An isoleucine on one of the target's helices gives this site its character: a greasy side chain that several binder residues crowd around at once. The target is a STAS/SEC14 domain-containing protein from Desulfobulbales, and the binder is an 81-residue minibinder. Every structure and binding change described here is a computational prediction, not an observation.

Target sequence: MDVRFDIDKEHKIITGVVSGALHRDVLLNMLAQLRIISSNNTGYNLLFDLRQTSLKSSQMHMYQVIDVLSSIVDLKEQLGDKIAHVAPDSEDRVEHALKIGALANIRGLNYEVFTDRDLAWKWLRE

Starting binder: SEFFKLLKESEREFEESLSDEEKELFREFKELFFGDDTEEGYKDFFGEDFDDLDEEEQAYMLKALRENAQLFIEMKLKKKQ

A model of the two together, with the target as the first chain:
Amino acid sequence: MDVRFDIDKEHKIITGVVSGALHRDVLLNMLAQLRIISSNNTGYNLLFDLRQTSLKSSQMHMYQVIDVLSSIVDLKEQLGDKIAHVAPDSEDRVEHALKIGALANIRGLNYEVFTDRDLAWKWLRE
Amino acid sequence: SEFFKLLKESEREFEESLSDEEKELFREFKELFFGDDTEEGYKDFFGEDFDDLDEEEQAYMLKALRENAQLFIEMKLKKKQ
Repeated sequence: MDVRFDIDKEHKIITGVVSGALHRDVLLNMLAQLRIISSNNTGYNLLFDLRQTSLKSSQMHMYQVIDVLSSIVDLKEQLGDKIAHVAPDSEDRVEHALKIGALANIRGLNYEVFTDRDLAWKWLRE
Repeated sequence: SEFFKLLKESEREFEESLSDEEKELFREFKELFFGDDTEEGYKDFFGEDFDDLDEEEQAYMLKALRENAQLFIEMKLKKKQ
């Protein structure tokens, strides 16, 4: 289970690629790495690529998602204006991602959900 | 379930403090995140272990519901100004 970050300095985009089962330890690892990376690469937009993840609702409570989103808000001064979420292309995962996006939006984050990484990348560059 | 009953009672108490406009926004919030206001809709959002929550987790979820509803209502009212 891993989170890997790629930094595109030309377009100022930080991409987090997550693989495997989503659970608390993955989220904590992602947050720790994101904090460091975004402090060294300020003002970069974010792309979260979750296409290679699996999600069982019994393994991740929504309150853990809310805590993650609150932590991202705490990093807002280090981040660019846009966050893209690329979900696996299935109805259940897209519906779940859209609810996460709505929770992010009520917190003031410009957070959009995609299933096509190229469309997300294009949006981040606009 | 007993937690679902507590959740609905918490919603009723929260809703009683709202104006007519805010009540409509609260209904929009519930529809967006929970669907048809059924126990299954809440389980889809919070997770299948909904009925297995301990007391601390239950309190957190009730608080989270109210806080997020309030944020949603405030955001919607601000956009009208």

The isoleucine is Ile106. In the starting design, binder helix 4 lays Asn68, Leu71, Phe72 and Met75 against it, and Asn68 also hydrogen-bonds to the target's Arg107. Further along, binder Phe33 (helix 2) covers the target's Lys99, Ala102 and Leu103, while Phe45 (helix 3) covers its Met62 and Leu103. Binder Asp49, in a loop, hydrogen-bonds to the target's His61, and Tyr60 and Met61 rest on its Tyr63.

All swaps are in the binder, so L71V means that binder Leu71 becomes valine. Each variant is compared with the reference, the best design so far, which at first is the starting design.

## Variant 1: L71V

Leu71 sits in helix 4, with its side chain against the target's Ile106. The swap keeps the residue hydrophobic but makes it smaller and moves its branch next to the backbone.

With L71V, the binder likely ranks far below the reference, which stays as it was. The model no longer settles on a reliable placement for the binder, so there are no new contacts to read. Valine is still greasy, so the trouble is probably one of side-chain shape or size rather than polarity.

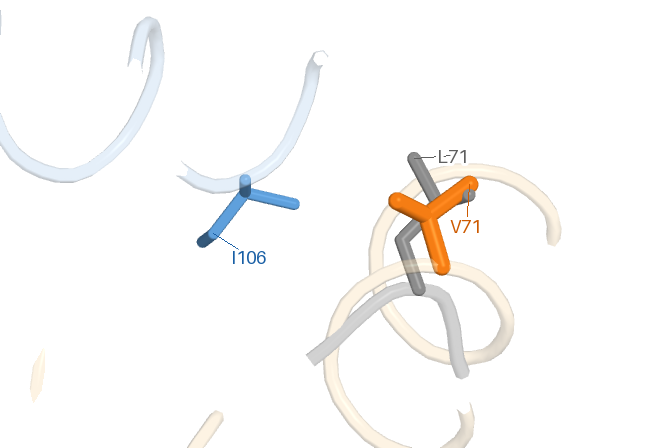
L71V in close-up, with the old side chain in gray, the new one in orange and the target's Ile106 in blue. In every panel, a dashed line is a polar contact in that particular model; a bond that most other predictions lack is treated as absent in the text.

## Variant 2: L32G

Leu32, in helix 2, makes only light contact with the target's Lys99 and Ala102. Glycine removes the side chain altogether.

Within the binder, the L32G change is predicted to decrease affinity for the target, and the reference is kept. The binding pose becomes uncertain. Even a lightly touching leucine seems to contribute something, though glycine also loosens helices, and this variant cannot separate the two effects.

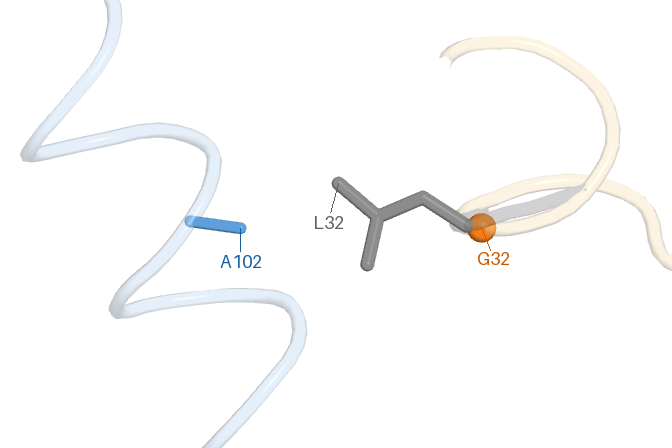
L32G in close-up, with the target's Ala102.

## Variant 3: F46K

Phe46, in helix 3, just reaches the target's His61. The swap trades a large aromatic ring for a long, positively charged chain.

Predicted binding strength for the F46K variant seems much lower than for the reference, which does not change. No dependable pose emerges. A likely reason is that lysine gives up the ring's hydrophobic surface and brings a charge that is costly to bury.

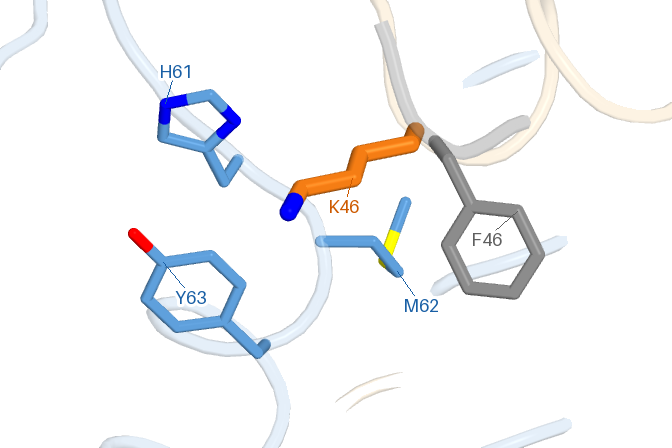
F46K laid onto the earlier design's pose, with the target's His61, Met62 and Tyr63.

## Variant 4: F33L and F46S

Two swaps come together. Phe33, in helix 2, packs against the target's Lys99, Ala102 and Leu103; Phe46, in helix 3, grazes His61. Leucine keeps position 33 hydrophobic without the ring, while serine makes position 46 small and polar.

With F33L and F46S, the binder likely ranks below the reference, so neither swap is carried forward. The model cannot place this variant with confidence. Losing two aromatic rings probably costs hydrophobic contact, but the pair does not show which loss matters more.

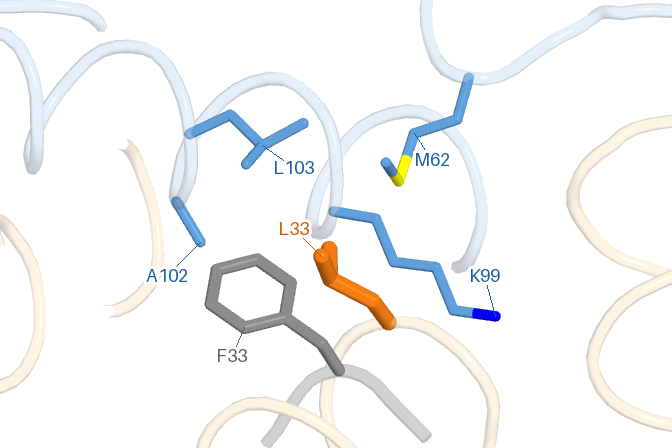
F33L in close-up, with the target's Met62, Lys99, Ala102 and Leu103.

## Variant 5: A64R and L71H

Both swaps are in helix 4. Ala64 lightly touches the target's Ile66, and Leu71 packs on Ile106. Arginine is long and charged; histidine is a polar ring.

Within the binder, the A64R and L71H changes together are predicted to decrease affinity for the target, and the reference stands. Again the pose is unreliable. Both swaps put polar groups where small or greasy ones sat, a plausible cause, but their shares cannot be separated.

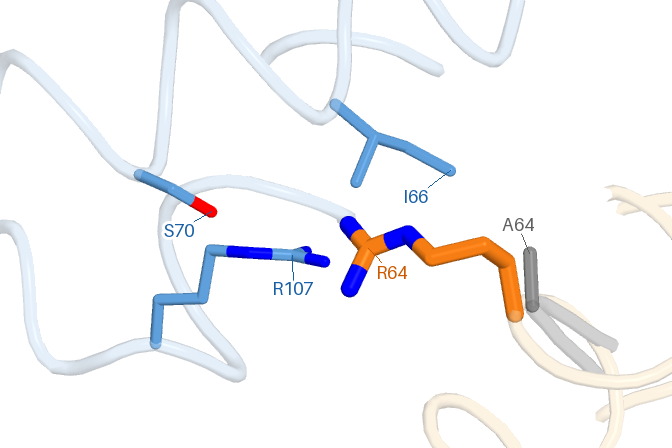
A64R laid onto the earlier design's pose, with the target's Ile66, Ser70 and Arg107.

## Variant 6: E57M

Glu57, in helix 4, has no lasting contact with the target. Methionine replaces its negative charge with a flexible, hydrophobic chain.

Predicted binding strength for the E57M variant seems level with that of the reference, and the swap is not kept. Met57 does gain a contact, packing against the target's Tyr63. The contacts alone don't explain why this brings no predicted benefit.

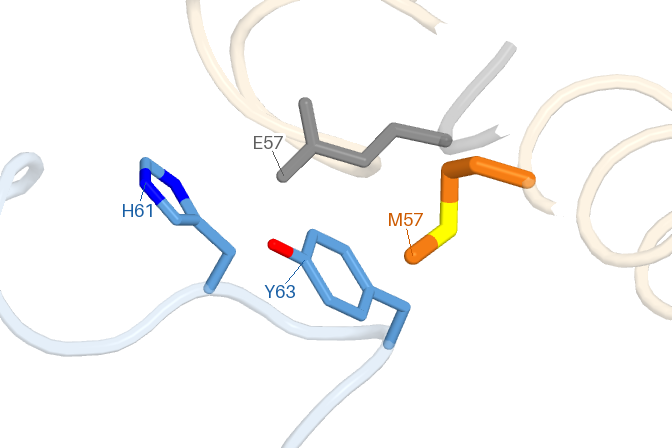
E57M in close-up, with the target's His61 and Tyr63.

## Variant 7: L71M and F72Y

These neighbors in helix 4 both pack on the target's Ile106. Methionine stays hydrophobic and has no branch; tyrosine keeps the ring and adds a hydroxyl.

With L71M and F72Y, the binder likely ranks alongside the reference, which is retained. Met71 and Tyr72 both still pack on Ile106. Keeping a sizeable hydrophobic chain and an aromatic ring probably preserves the contact, although a small gain at one position could be hiding a small loss at the other.

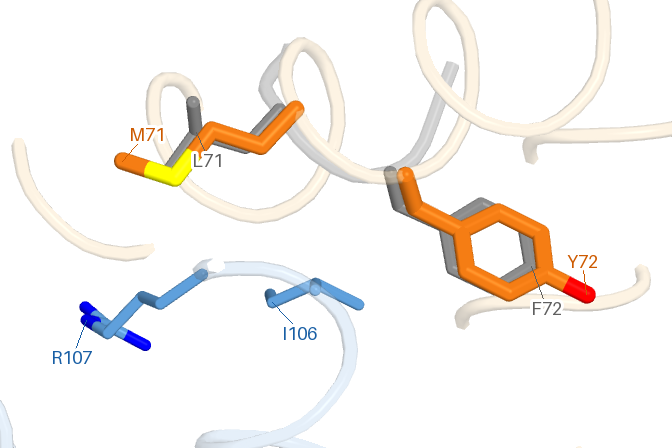
L71M and F72Y in close-up, with the target's Ile106 and Arg107.

## Variant 8: L32A

The reference still has Leu32 in helix 2, lightly touching the target's Lys99 and Ala102. Alanine cuts the side chain to a single methyl group but, unlike glycine, suits a helix well.

Within the binder, the L32A change is predicted to decrease affinity for the target, and Leu32 stays. The pose is once more uncertain. Because alanine is comfortable in helices, lost side-chain bulk is the likelier explanation here.

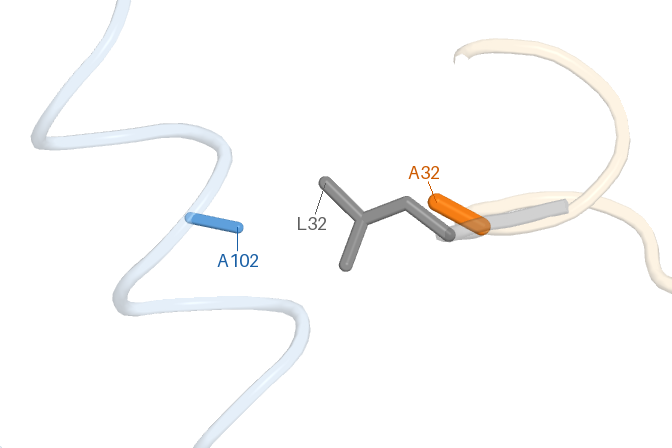
L32A in close-up, with the target's Ala102.

## Variant 9: L32F

The same leucine, with the same light contacts to the target's Lys99 and Ala102, now becomes phenylalanine, which is larger and aromatic.

Predicted binding strength for the L32F variant seems higher than for the reference, so Phe32 is carried forward in a new reference. The ring packs firmly on Lys99 and Ala102, and the backbone of neighboring binder Phe33 gains a hydrogen bond to Lys99. The extra hydrophobic surface probably helps.

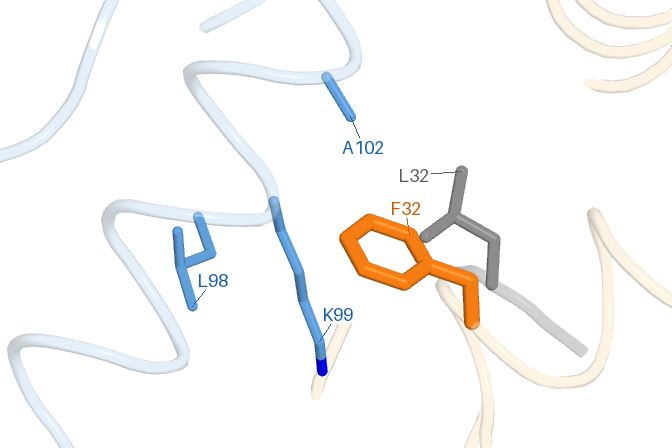
L32F in close-up, with the target's Leu98, Lys99 and Ala102.

## Variant 10: L71I

Leu71 still packs on the target's Ile106. Isoleucine has the same number of carbons as leucine, but it branches next to the backbone.

With L71I, the binder likely ranks far below the reference, which is unchanged. The model finds no trustworthy pose. Since isoleucine matches leucine in size and greasiness, the position of the branch is the natural suspect, and L71V shares that feature.

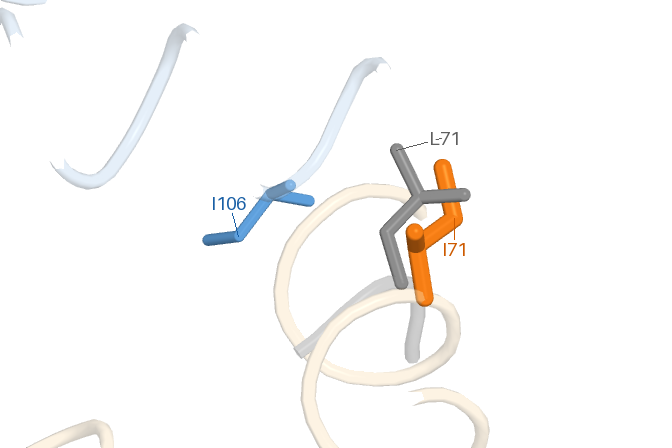
L71I in close-up, with the target's Ile106.

## Variant 11: D49Y

Asp49, in a loop, both packs against the target's His61 and hydrogen-bonds to it. Tyrosine exchanges a short, negative side chain for a bulky aromatic one.

Within the binder, the D49Y change is predicted to decrease affinity for the target, so Asp49 remains. Tyr49 still packs on His61 but makes no hydrogen bond, and binder Phe45 loses its packing on the target's Leu103. The ring apparently does not make up for those losses.

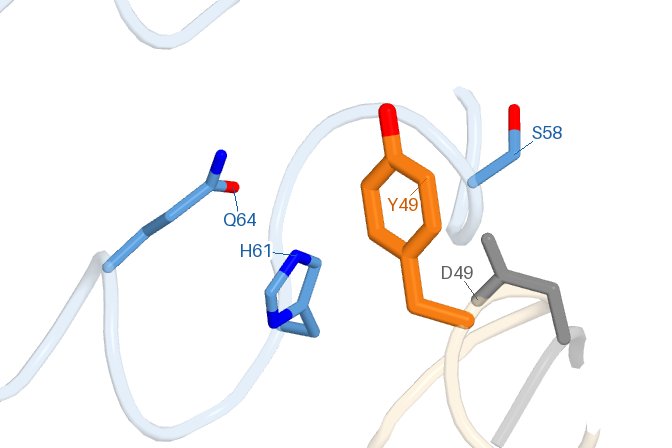
D49Y in close-up, with the target's Ser58, His61 and Gln64.

## Variant 12: F45Y

Phe45, in helix 3, packs on the target's Met62 and Leu103, and its backbone hydrogen-bonds with the backbone of Met62. Tyrosine adds just one hydroxyl.

Predicted binding strength for the F45Y variant seems much lower than for the reference, which keeps Phe45. The pose is lost. A polar hydroxyl may be poorly tolerated among these hydrophobic neighbors.

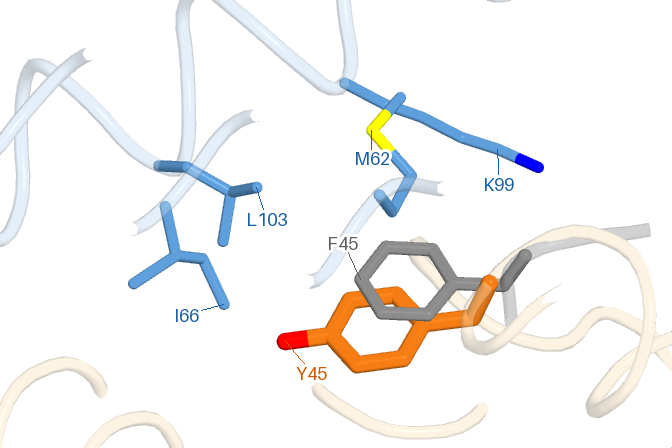
F45Y in close-up, with the target's Met62, Ile66, Lys99 and Leu103.

## Variant 13: D44E and F72W

Asp44, in helix 3, forms a salt bridge with the target's Lys99, and Phe72, in helix 4, packs on Ile106. Glutamate keeps the charge on a longer chain; tryptophan is a larger aromatic.

With D44E and F72W, the binder likely ranks far above the reference, and both swaps are carried forward. Trp72 still packs on Ile106. Glu44, however, loses the salt bridge and only brushes the target's Ser57, while binder Phe45 gives up Leu103. The bigger ring may help, but the listed contacts do not account for so large a gain, and the swaps are not tested apart.

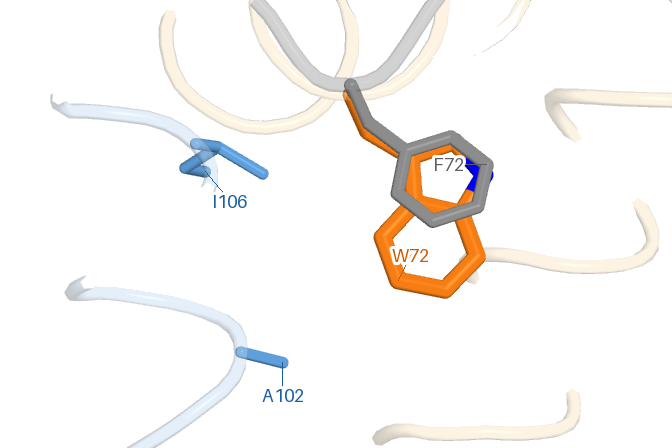
F72W in close-up, with the target's Ala102 and Ile106.

## Variant 14: S17K and F32E

Ser17, in helix 1, has no steady contact with the target. Phe32 packs on the target's Leu98, Lys99 and Ala102. Lysine adds a positive charge at 17, and glutamate puts a negative one at 32, close to Lys99.

Within the binder, the S17K and F32E changes together are predicted to decrease affinity for the target by a wide margin, and the reference holds. No confident placement survives. Any attraction between Glu32 and Lys99 evidently does not rescue the pair, and losing the hydrophobic ring is a likely cost.

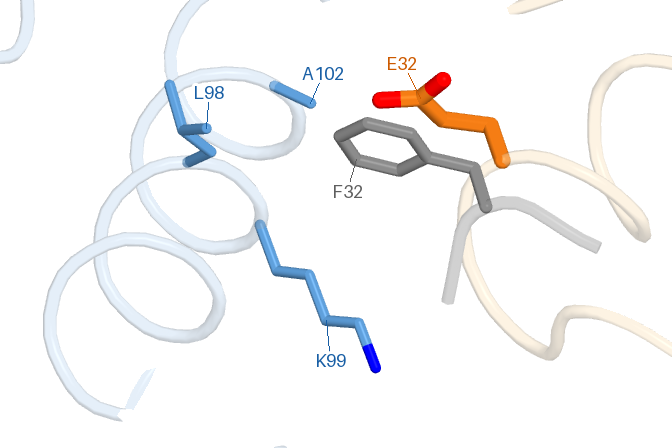
F32E in close-up, with the target's Leu98, Lys99 and Ala102.

## Variant 15: F45R

In the current reference, Phe45 packs on the target's Met62 and Lys99. Arginine is long, flexible and positively charged.

Predicted binding strength for the F45R variant seems much lower than for the reference, so Phe45 stays. Arg45 does form a salt bridge with the target's Glu95, and binder Leu53 picks up packing on Tyr63. But Arg45 also sits near Lys99, where like charges repel, and the aromatic packing is gone.

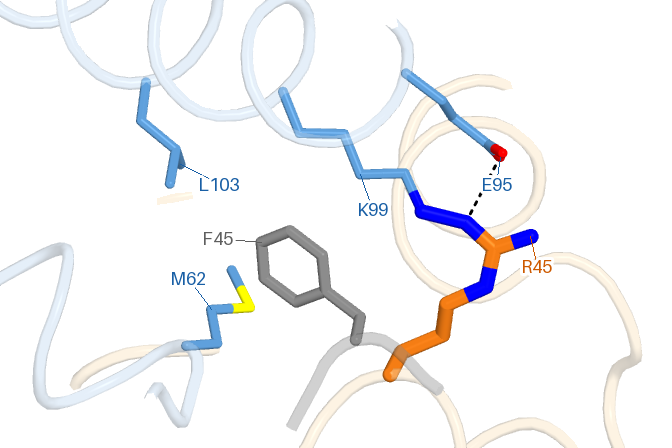
F45R in close-up, with the target's Met62, Glu95, Lys99 and Leu103.

## Variant 16: F32Y

Phe32 packs on the target's Leu98, Lys99 and Ala102. Tyrosine keeps the ring and adds a hydroxyl.

With F32Y, the binder likely ranks far below the reference, which retains Phe32. Tyr32 packs only on Ala102, and binder Asp49 loses its hydrogen bond to His61. The added polarity probably suits this greasy contact poorly.

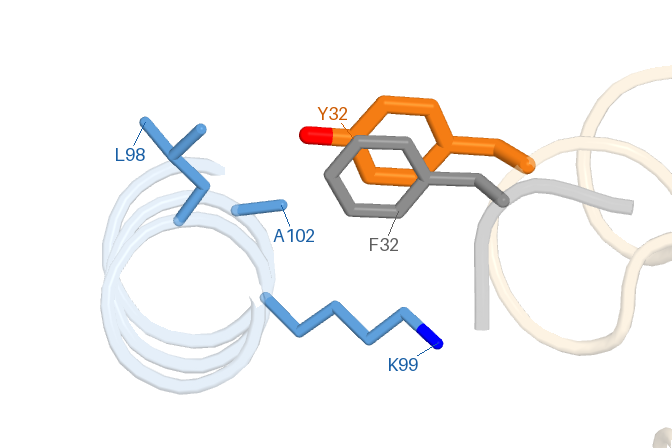
F32Y in close-up, with the target's Leu98, Lys99 and Ala102.

## Variant 17: G47S

Gly47, in the loop after helix 3, lies lightly against the target's Ser57, Ser58, Met60 and His61. Serine adds a small polar side chain and makes the backbone less flexible.

Within the binder, the G47S change is predicted to increase affinity for the target, and Ser47 is carried forward. The whole pose shifts. Ser47 itself only skims His61, but the backbone of binder Phe45 now hydrogen-bonds with the backbones of Met62 and Tyr63, and its ring packs on Tyr63. In exchange, Phe45 leaves Lys99, the Phe33 backbone loses its bond to Lys99, and Asp49 loses its bond to His61. A stiffer loop may favor the new arrangement, though this remains a guess.

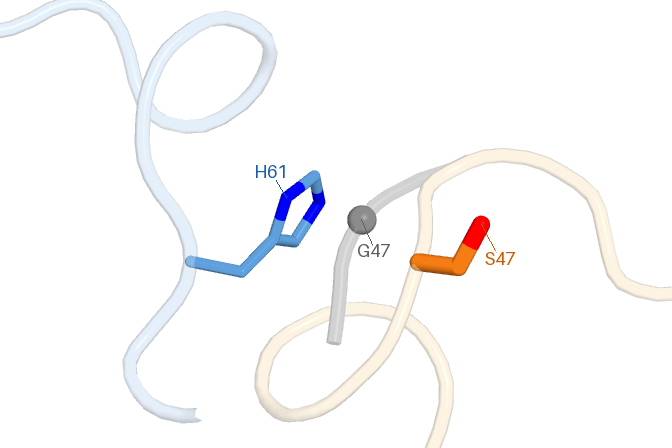
G47S, with the old binder laid onto the new pose, beside the target's His61.

## The final design

The best design overall is this last variant, which combines L32F, D44E, F72W and G47S. It is predicted to bind far better than the starting design, with a confidently modelled interface.

Final binder: SEFFKLLKESEREFEESLSDEEKELFREFKEFFFGDDTEEGYKEFFSEDFDDLDEEEQAYMLKALRENAQLWIEMKLKKKQ

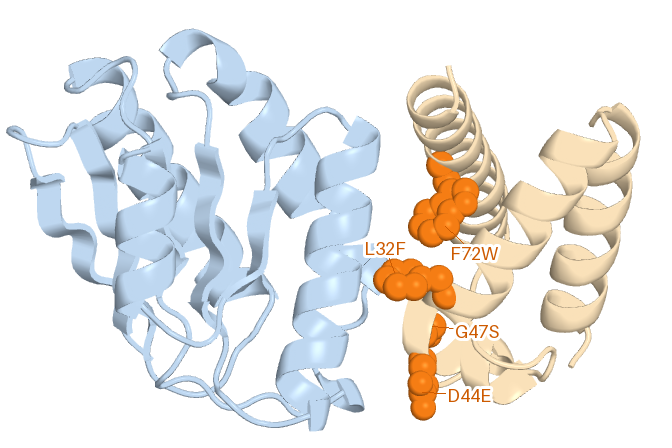
The whole final complex, with the target in pale blue, the binder in pale orange and the side chains that differ from the start as orange spheres.

## What this target wants from a binder

The predictions favor a mostly hydrophobic, well-shaped surface. Around the target's Ile106, position 71 does best with leucine. Methionine appears tolerable, though it was tried only alongside F72Y, while valine and isoleucine, both branched next to the backbone, fare very badly. Position 72 wants an aromatic ring. Tryptophan is part of the largest gain, but D44E came with it, so its own share is unknown.

Over the target's Lys99 and Ala102, position 32 wants phenylalanine. Glycine and alanine are too small, tyrosine does far worse, and glutamate fails in a paired test. A nearby lysine is therefore not, by itself, a reason to place an acid there.

Position 45 needs phenylalanine against the target's Met62 and its neighbors, since neither an added hydroxyl nor a positive charge is tolerated. Position 46 also appears to want its ring: lysine is strongly disfavored, and serine does poorly alongside F33L. Near the target's His61, aspartate is preferred to tyrosine at position 49, and serine to glycine at position 47.

The main things to avoid are polar or charged groups in the greasy contacts, and side chains cut down to almost nothing. Contact counting also has limits: E57M gains a contact without a predicted benefit, and the final design improves even though it gives up several.